Student: The target is the RES domain-containing protein from Sphingosinicella sp. BN140058.

Target sequence: MHAAGKGALFYGLRNQTWRWDAPDGSFGLLYLGETPIASFAETLLRWPATKRDVLWSDVDKRRLAFFETSRDLNLAQLHGSGVAAFGVQPEALAGTSYDECQAITAIVHDKSNLDGIRYRSRFNNDEFCIALFERAGAAVNLVTEGEPIDRDWAFDVLKDGGYNLIDL

Starting minibinder sequence: MMKLYLMIPSGSVIFNRKIDGKIVFVQLTRDEDGDLVFTIAKPADAEELSEEEIAELFREALERLEEREEQ

A model of the two together, with the target as the first chain:
Amino acid sequence: MHAAGKGALFYGLRNQTWRWDAPDGSFGLLYLGETPIASFAETLLRWPATKRDVLWSDVDKRRLAFFETSRDLNLAQLHGSGVAAFGVQPEALAGTSYDECQAITAIVHDKSNLDGIRYRSRFNNDEFCIALFERAGAAVNLVTEGEPIDRDWAFDVLKDGGYNLIDL
Amino acid sequence: MMKLYLMIPSGSVIFNRKIDGKIVFVQLTRDEDGDLVFTIAKPADAEELSEEEIAELFREALERLEEREEQ
């Protein structure tokens, strides 16, 4: 959202706002969805979600851009068995404090050559998201700024997630 | 090859450029008050852009935004 997310979309949000952000702001991330649904959730929903109404006007102000990778991404798998492998408490992945997740991000960034972190969308656990480290930016290319969000599609996605699309 | 997705504001244009081997992303947004917000996102280890390079990116972003607004 423009008003709530003013500033750079790419690499520039170094203010510890998002779950996997660098805790000291020393590097930027790009948050991407592996599916349109995952991207929708990352943009329009806040976790934990206590409000289930989503305004169509908020959705209608966006387009869906897509990127293609230029090579395979090597990602820390913060899902499934990877949660235990990184020593992460399951509660940290779902909690309202991002401190443990951000600390993990710093370790992965500083102690490995990995391109980013792969994790499940909390909106839909069948969907995956990537927090891509800025050093891997050359591995993704913007293909199109995208098309307006289809209203019927948005309604179905929100309904399946237990949300209401409100047209005021 | 893998497809990845991002939702962006409709009042925005975005594009990337490769400068010195690093991908630089450019965003220009006209907010609801009519003001322009111009952002260049580059990796922390990328060299600083010159004033001329910044001006070229802004000009290109503005041309793209105005073309979209004319639709």
């Amino acid at each position: 959202m423009h008003a709530a997310g003013k500033g750079a979309l790419f690499y520039g949000l170094r203010n510890q706002t998002w779950r996997w952000d660098a805790p000291d702001g020393s590097f930027g991330l790009l948050y991407l969805g592996e599916t349109p649904i995952a991207s929708f959730a990352e943009t329009l929903l806040r976790w934990p979600a206590t409000k289930r109404d989503v305004l169509w006007s908020d959705v209608d102000k966006r387009r869906l851009a897509f990127f293609e990778t230029s090579r395979d991404l090597n990602l820390a798998q913060l899902h499934g068995s990877g949660v235990a492998a990184f020593g992460v408490q399951p509660e940290a992945l779902a909690g309202t404090s991002y401190d443990e997740c951000q600390a993990i991000t710093a370790i992965v960034h500083d102690k490995s050559n990995l391109d980013g972190i792969r994790y499940r969308s909390r909106f839909n656990n069948d969907e995956f998201c990537i927090a891509l480290f800025e050093r891997a930016g050359a591995a993704v290319n913007l293909v199109t700024e995208g098309e307006p969000i289809d209203r019927d599609w948005a309604f179905d996605v929100l309904k399946d997630g237990g949300y209401n699309l409100i047209d005021l | 090859m893998m497809k990845l997705y991002l939702m962006i504001p409709s009042g925005s244009v975005i594009f990337n450029r490769k400068i010195d081997g690093k991908i630089v992303f450019v965003q220009l947004t006209r907010d609801e008050d009519g003001d322009l917000v111009f952002t260049i996102a580059k990796p922390a280890d990328a060299e600083e852009l010159s004033e001329e390079e910044i001006a070229e990116l802004f000009r290109e972003a503005l041309e793209r935004l105005e073309e979209r607004e004319e639709q």

Tutor: All the structures and outcomes we discuss are predictions from a model, and none has been checked by experiment.

Student: What does M1Y do, at the binder's N-terminus?

Tutor: Predicted affinity is essentially unchanged. The methionine lies against target E68, while the tyrosine only grazes target T69 and S70. The starting design remains the running best.

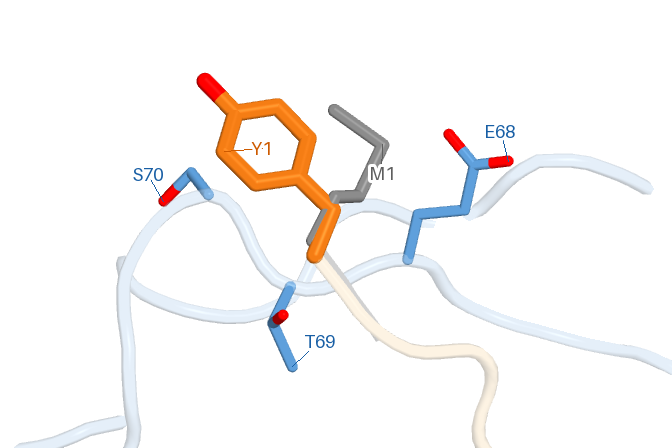
M1Y beside target E68, T69 and S70, with the old side chain gray, the new one orange and target residues blue. Each close-up shows one of several predicted models, with close polar atoms joined by dashes; the description keeps to bonds found in a majority of the models.

Student: What about Y5D in the first strand, with A41V in the fourth?

Tutor: The pair is predicted to impair binding, and the model cannot place this variant reliably. Binder Y5 covers target E34, T35, P36, L64 and F66, and binder A41 touches target F10. Aspartate would replace a broad ring with a negative charge near target E34, a plausible cause, though valine may contribute too.

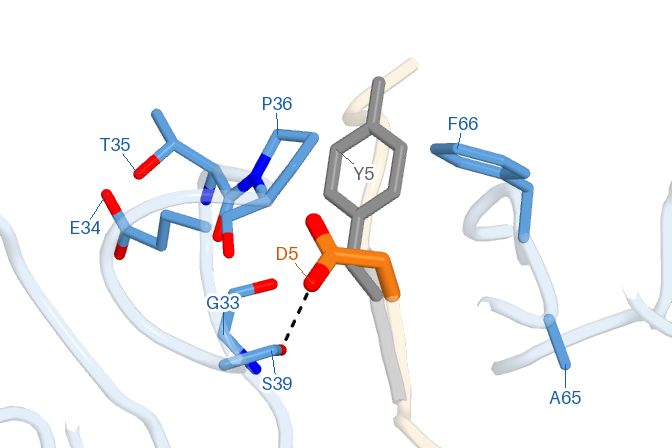
Y5D with target G33, E34, T35, P36, S39 and F66.

Student: And M2V with S10N?

Tutor: Both are predicted to be tolerated, without any gain, so neither is kept. Valine gives up side-chain contact with target E34 and T69 but preserves the backbone hydrogen bonds to T69. In the loop after the first strand, asparagine still bonds to the backbone of target D60, much as serine does.

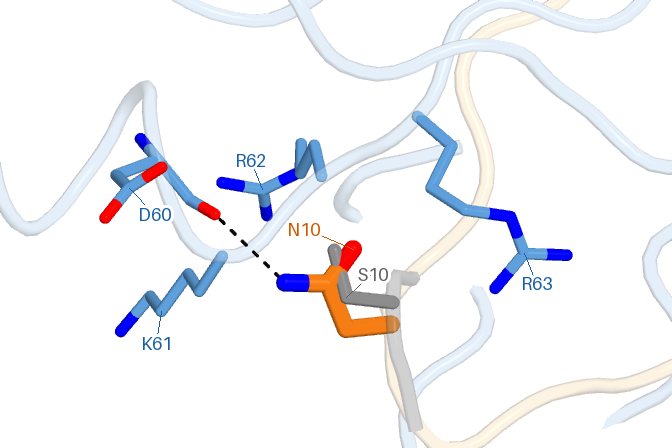
S10N with target D60, K61, R62 and R63.

Student: How does M2A with I14R fare?

Tutor: It comes out behind in the prediction, with no dependable binding geometry. Binder I14, in the second strand, rests against target F10, L142 and E145. Arginine might suit the glutamate but would crowd a charge against hydrophobic neighbors. Since position 2 accepts valine, I suspect I14R, though it is not isolated.

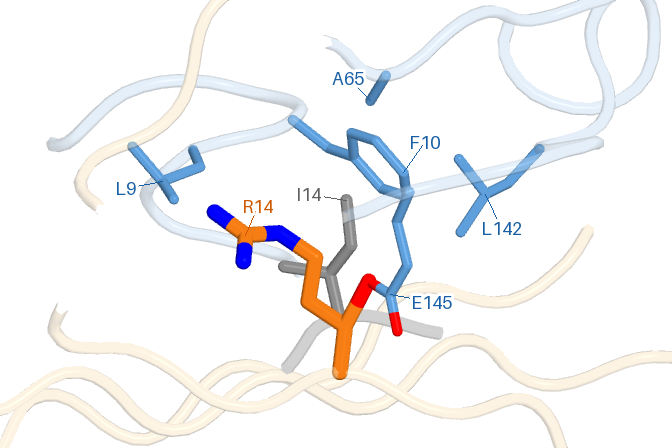
I14R with target L9, F10, A65, L142 and E145.

Student: What happens with L6E and A44K?

Tutor: Predicted affinity is lower, and the binder's placement is again uncertain. Binder L6 sits against target F10 and F67, where burying a carboxylate would probably be costly. Binder A44, in a loop, bonds to target E134 through its backbone, and what lysine does there is unclear.

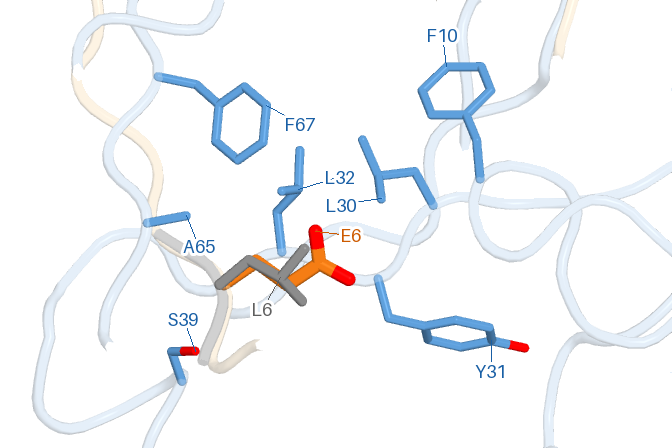
L6E with target F10, L32, A65 and F67.

Student: What about Y5W with V26I?

Tutor: This variant is predicted to improve binding and becomes the running best. Tryptophan retains the backbone bond to target G33 and lies over target T35, P36 and F66, though it loses tyrosine's contacts with E34, S39 and L64. Nearby, binder L4, L6 and M7 newly reach target T69, L32 and L44, respectively. The larger ring may seat the strand better. Position 26 has no lasting target contact either way, but isoleucine could help the fold, so the credit stays shared.

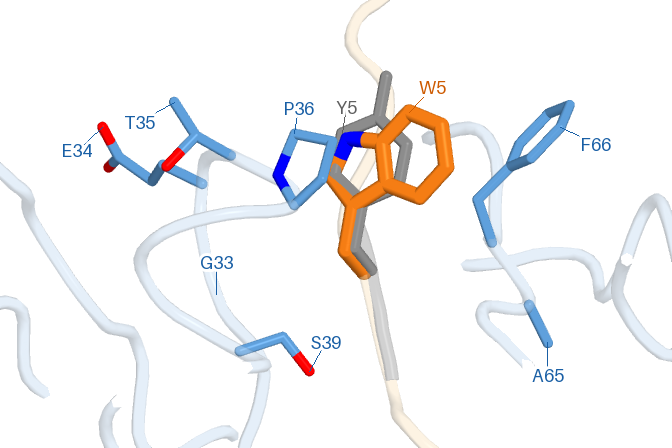
Y5W with target G33, T35, P36, S39 and F66.

Student: And T39E, in the fourth strand?

Tutor: It comes out level in the prediction and is not kept. Threonine only skims target A3 and K6, whereas glutamate leans on K6 and bonds to the backbone of target G7. These added contacts apparently count for little.

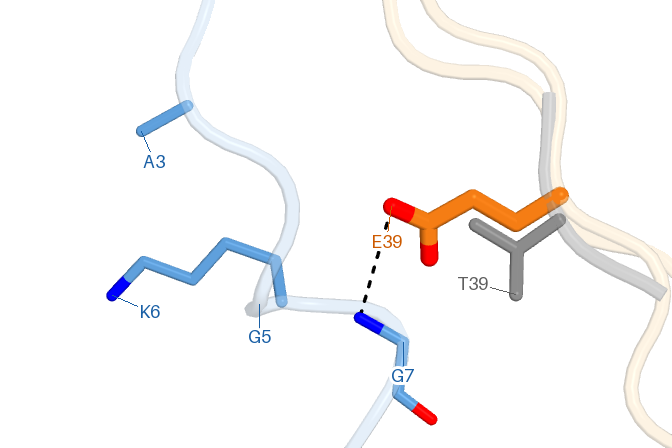
T39E with target A3, G5, K6 and G7.

Student: How about I8V with N16Q?

Tutor: Together they are predicted to boost binding, and both enter the running best. Valine keeps the contact with target L9 and the backbone bond to target R63, while otherwise drawing away from R63. In the second strand, asparagine hardly reaches target V140, N141 and L142. Glutamine, one carbon longer, hydrogen bonds to N141 and the backbone of L142. That reach is a likely explanation, although neither mutation appears alone.

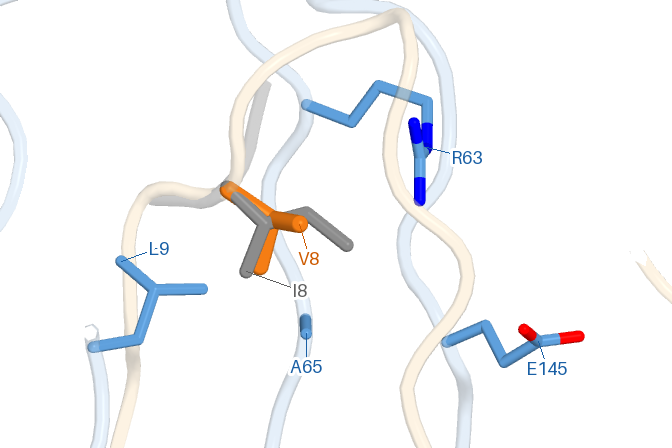
I8V with target L9, R63, A65 and E145.

Student: What do F25L and V37A do?

Tutor: They are predicted to diminish binding. From the third strand, binder F25 meets the aromatic cluster of target F10, Y11 and F67, and leucine reaches only F67. Binder V8 and Q27 also lose touch with target L9. Position 37 makes no regular contact before or after, so the missing ring is the likelier cause, though alanine could weaken the fold.

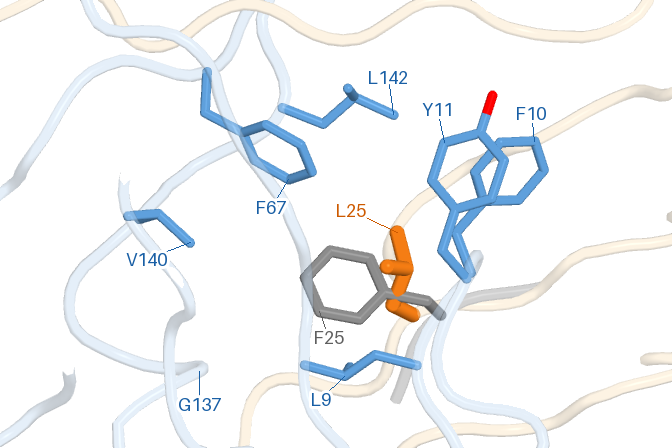
F25L with target F10, Y11, F67 and V140.

Student: And V8E by itself?

Tutor: It is predicted to be severely damaging. Glutamate keeps the backbone bond to target R63 and lies against that residue, but forms no salt bridge and leaves target L9. Binder L6 also loses target L32, and binder M7 its backbone bond to target S39. A charge beside target L9 and near the acidic E145 probably unsettles the strand.

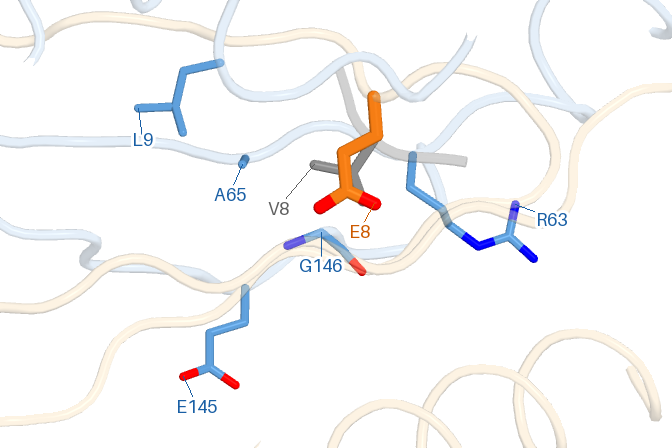
V8E with target L9, R63, A65 and E145.

Student: What about M7W?

Tutor: It is predicted to be tolerated, but the running best stands. Methionine occupies a largely hydrophobic site formed by target S39, F40, T43, L44, R62 and I149. Tryptophan loses L44, adds target V59 and L64, and bonds to the backbone of target P36. There seems to be room for bulk but no reward for it.

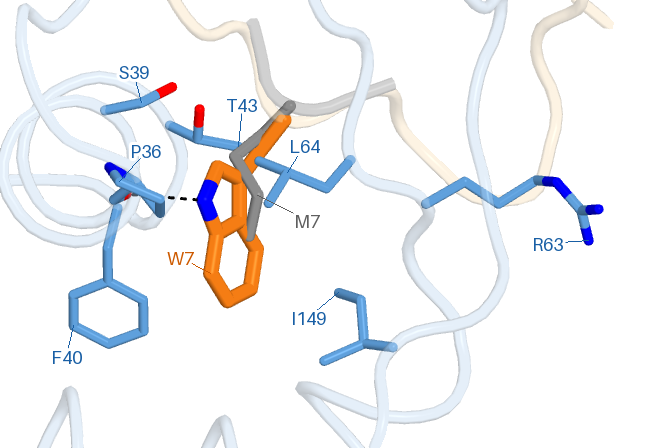
M7W with target P36, S39, F40, T43, L64 and I149.

Student: How does K3M with L6E turn out?

Tutor: Predicted affinity is lower. Binder position 3 touches target F66 as either lysine or methionine. Glutamate at position 6 preserves the backbone bond to target A65 but loses leucine's contacts with target F10, L32 and F67. Both variants containing L6E fall behind, which suggests that this spot needs a hydrophobic side chain.

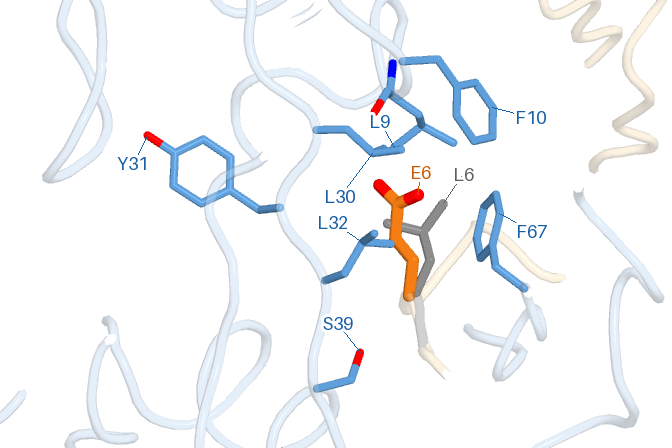
L6E with target F10, L32 and F67.

Student: What about L6A, V8S, F25Y and P43A together?

Tutor: This variant comes out far behind in the prediction, without a trustworthy model of the complex. Alanine and serine would strip away carbon that covers target L9, F10, L32 and F67. Tyrosine would bring a hydroxyl into the target's aromatic cluster, and P43A removes a loop proline that touches target E134. Any of these could contribute.

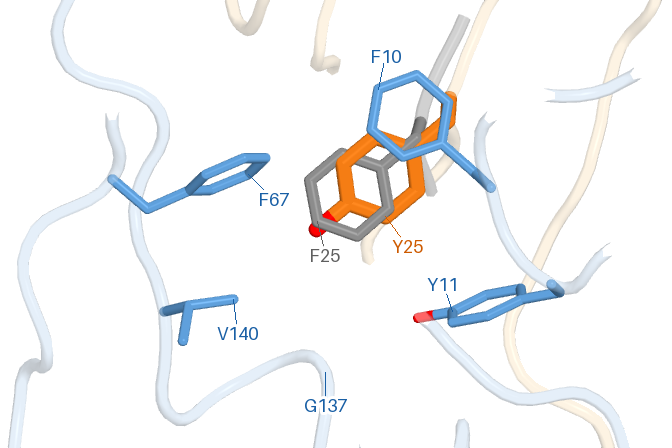
F25Y, laid onto the earlier design's pose, with target F10, Y11, F67 and V140.

Student: And A41W?

Tutor: It is predicted to impair binding. Alanine fits against target F10 and Y11, while tryptophan contacts Y11 and G12 and loses F10. The ring is probably too large for the space the methyl group fills.

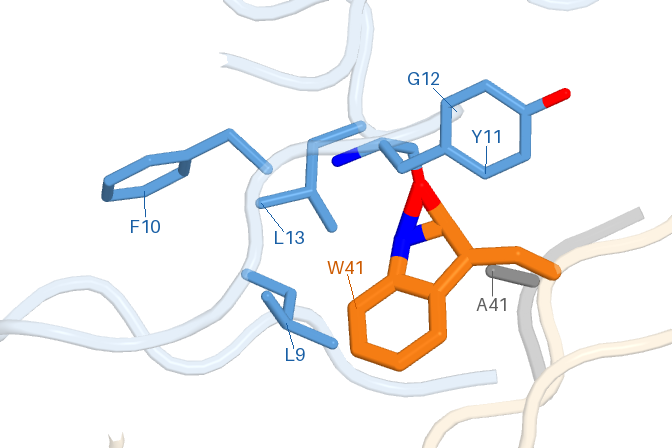
A41W with target F10, Y11 and G12.

Student: What does A44P do?

Tutor: It is predicted to be advantageous and joins the running best. Proline trades alanine's backbone hydrogen bond to target E134 for side-chain contact with that residue. Elsewhere, binder Q27 gains a bond to the backbone of target G7, while binder V8 loses target L9 and binder S10 loses a backbone bond to target K61. These mixed changes do not explain the gain well; proline may stiffen the loop in a useful shape.

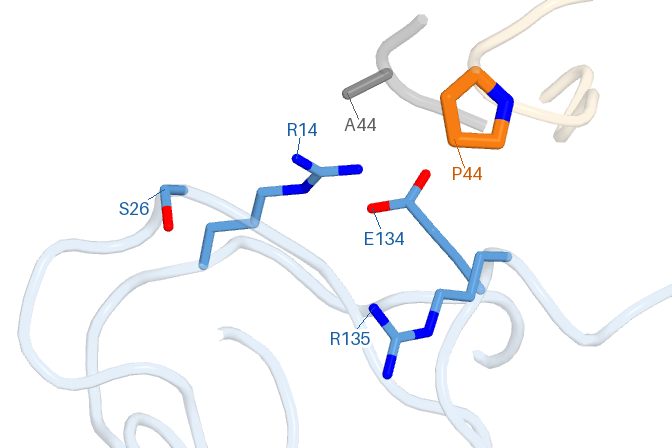
A44P with target R14, S26, E134 and R135.

Student: How about Q16A with T29S?

Tutor: Predicted affinity is much lower. Alanine cannot make glutamine's hydrogen bonds to target N141 and L142, and only brushes L142. Binder T29 has just a glancing contact with target G7, which serine loses. Given the earlier gain in the variant containing N16Q, position 16 is the stronger suspect.

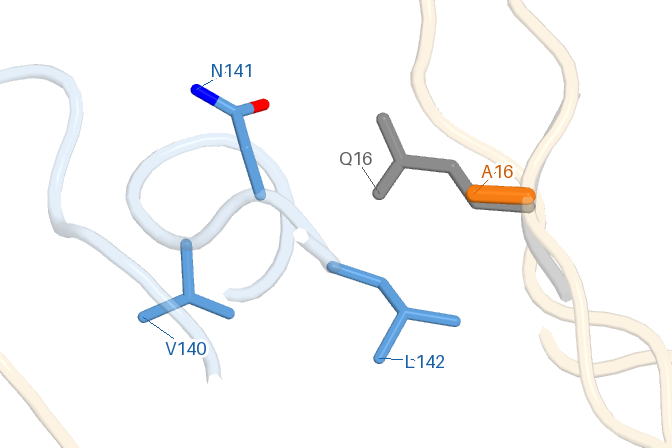
Q16A with target V140, N141 and L142.

Student: And M1R?

Tutor: Predicted binding stays about the same, so it is not kept. Arginine gives up methionine's contact with target E68 and merely skims target T69 and S70, forming no salt bridge.

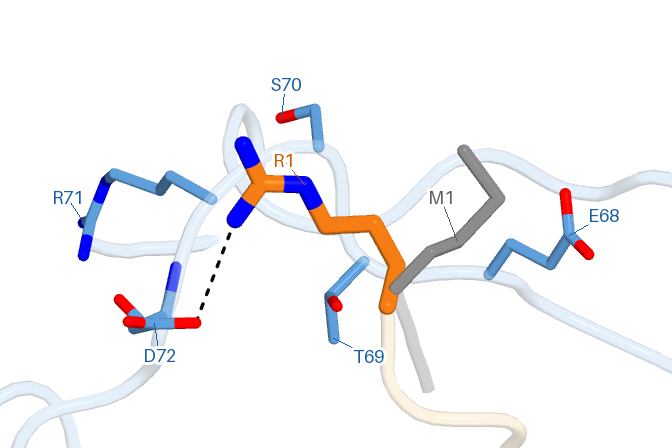
M1R with target E68, T69 and S70.

Student: What about M1R combined with S10P, F38L and R64K?

Tutor: The combination comes out ahead in the prediction and becomes the running best. This time binder R1 forms a salt bridge with target E68. Proline replaces serine's bond to the backbone of target D60 with contacts against target K61 and R62, perhaps also steadying the loop. In the binder's helix, K64 pairs with target E145, which R64 does not consistently reach in the preceding design, while binder R68 loses its own bridge to E145. Position 38 stays off the target. M1R is neutral alone, so the gain seems to need at least one of the other mutations.

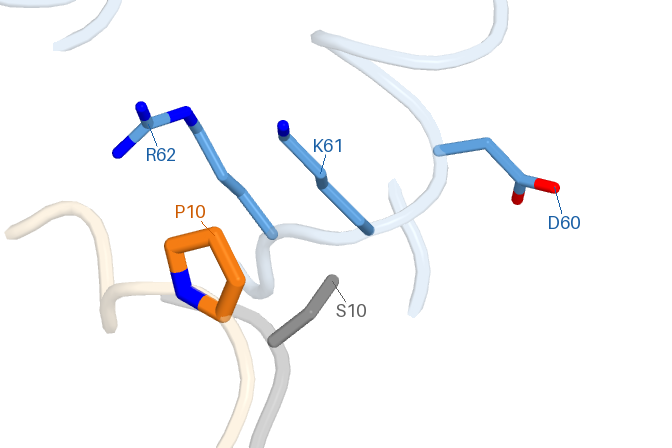
S10P with target D60, K61 and R62.

Student: And D31E, in the third strand?

Tutor: It is predicted to be neutral, leaving the running best in place. Aspartate grazes target H2 and glutamate grazes target G5 and K6, so neither engages the target much.

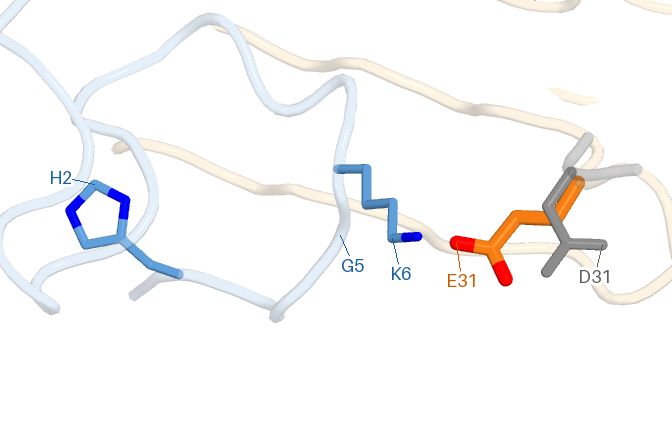
D31E with target H2, G5 and K6.

Student: Which design is best overall?

Tutor: The one carrying M1R, Y5W, I8V, S10P, N16Q, V26I, F38L, A44P and R64K. It comes out far ahead of the start in the prediction, and its interface is modelled with confidence.

Final sequence: RMKLWLMVPPGSVIFQRKIDGKIVFIQLTRDEDGDLVLTIAKPPDAEELSEEEIAELFREALEKLEEREEQ

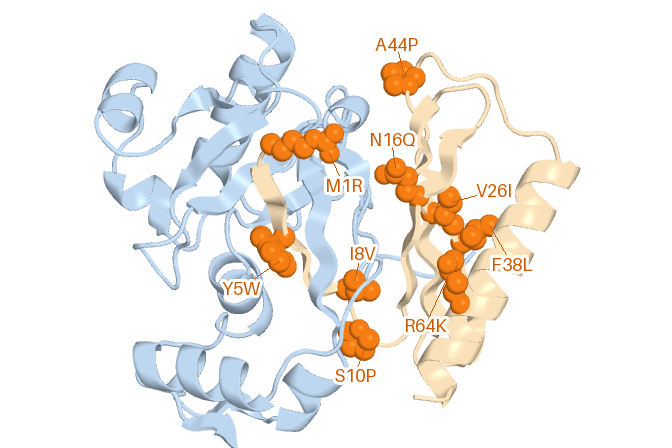
The whole final complex, with the target pale blue, the binder pale orange and side chains that differ from the start as orange spheres.

Student: What does this target want from a binder?

Tutor: The predictions favor a strand, binder positions 2 to 8, whose backbone pairs with target R63, A65, F67 and T69. Its side chains should be mostly hydrophobic: leucine at 4 and 6 toward the patch around target L32 and F67, a large aromatic at 5 over target P36 and F66, methionine or tryptophan at 7 beside target F40, and valine or isoleucine at 8.

They also favor surrounding target F10 with isoleucine at binder position 14, phenylalanine at 25 and a small alanine at 41. At the edges, they favor glutamine at 16 to bond with target N141 and L142, and proline at 44. Proline at 10 and lysine at 64, facing target E145, are supported only as part of a combination. Binder positions 1, 31 and 39 appear forgiving.

The clearest things to avoid, according to the predictions, are glutamate at binder position 8 and a bulky ring at 41. Variants with several mutations also argue against acids at 5 or 6, arginine at 14, and smaller side chains at 16 or 25.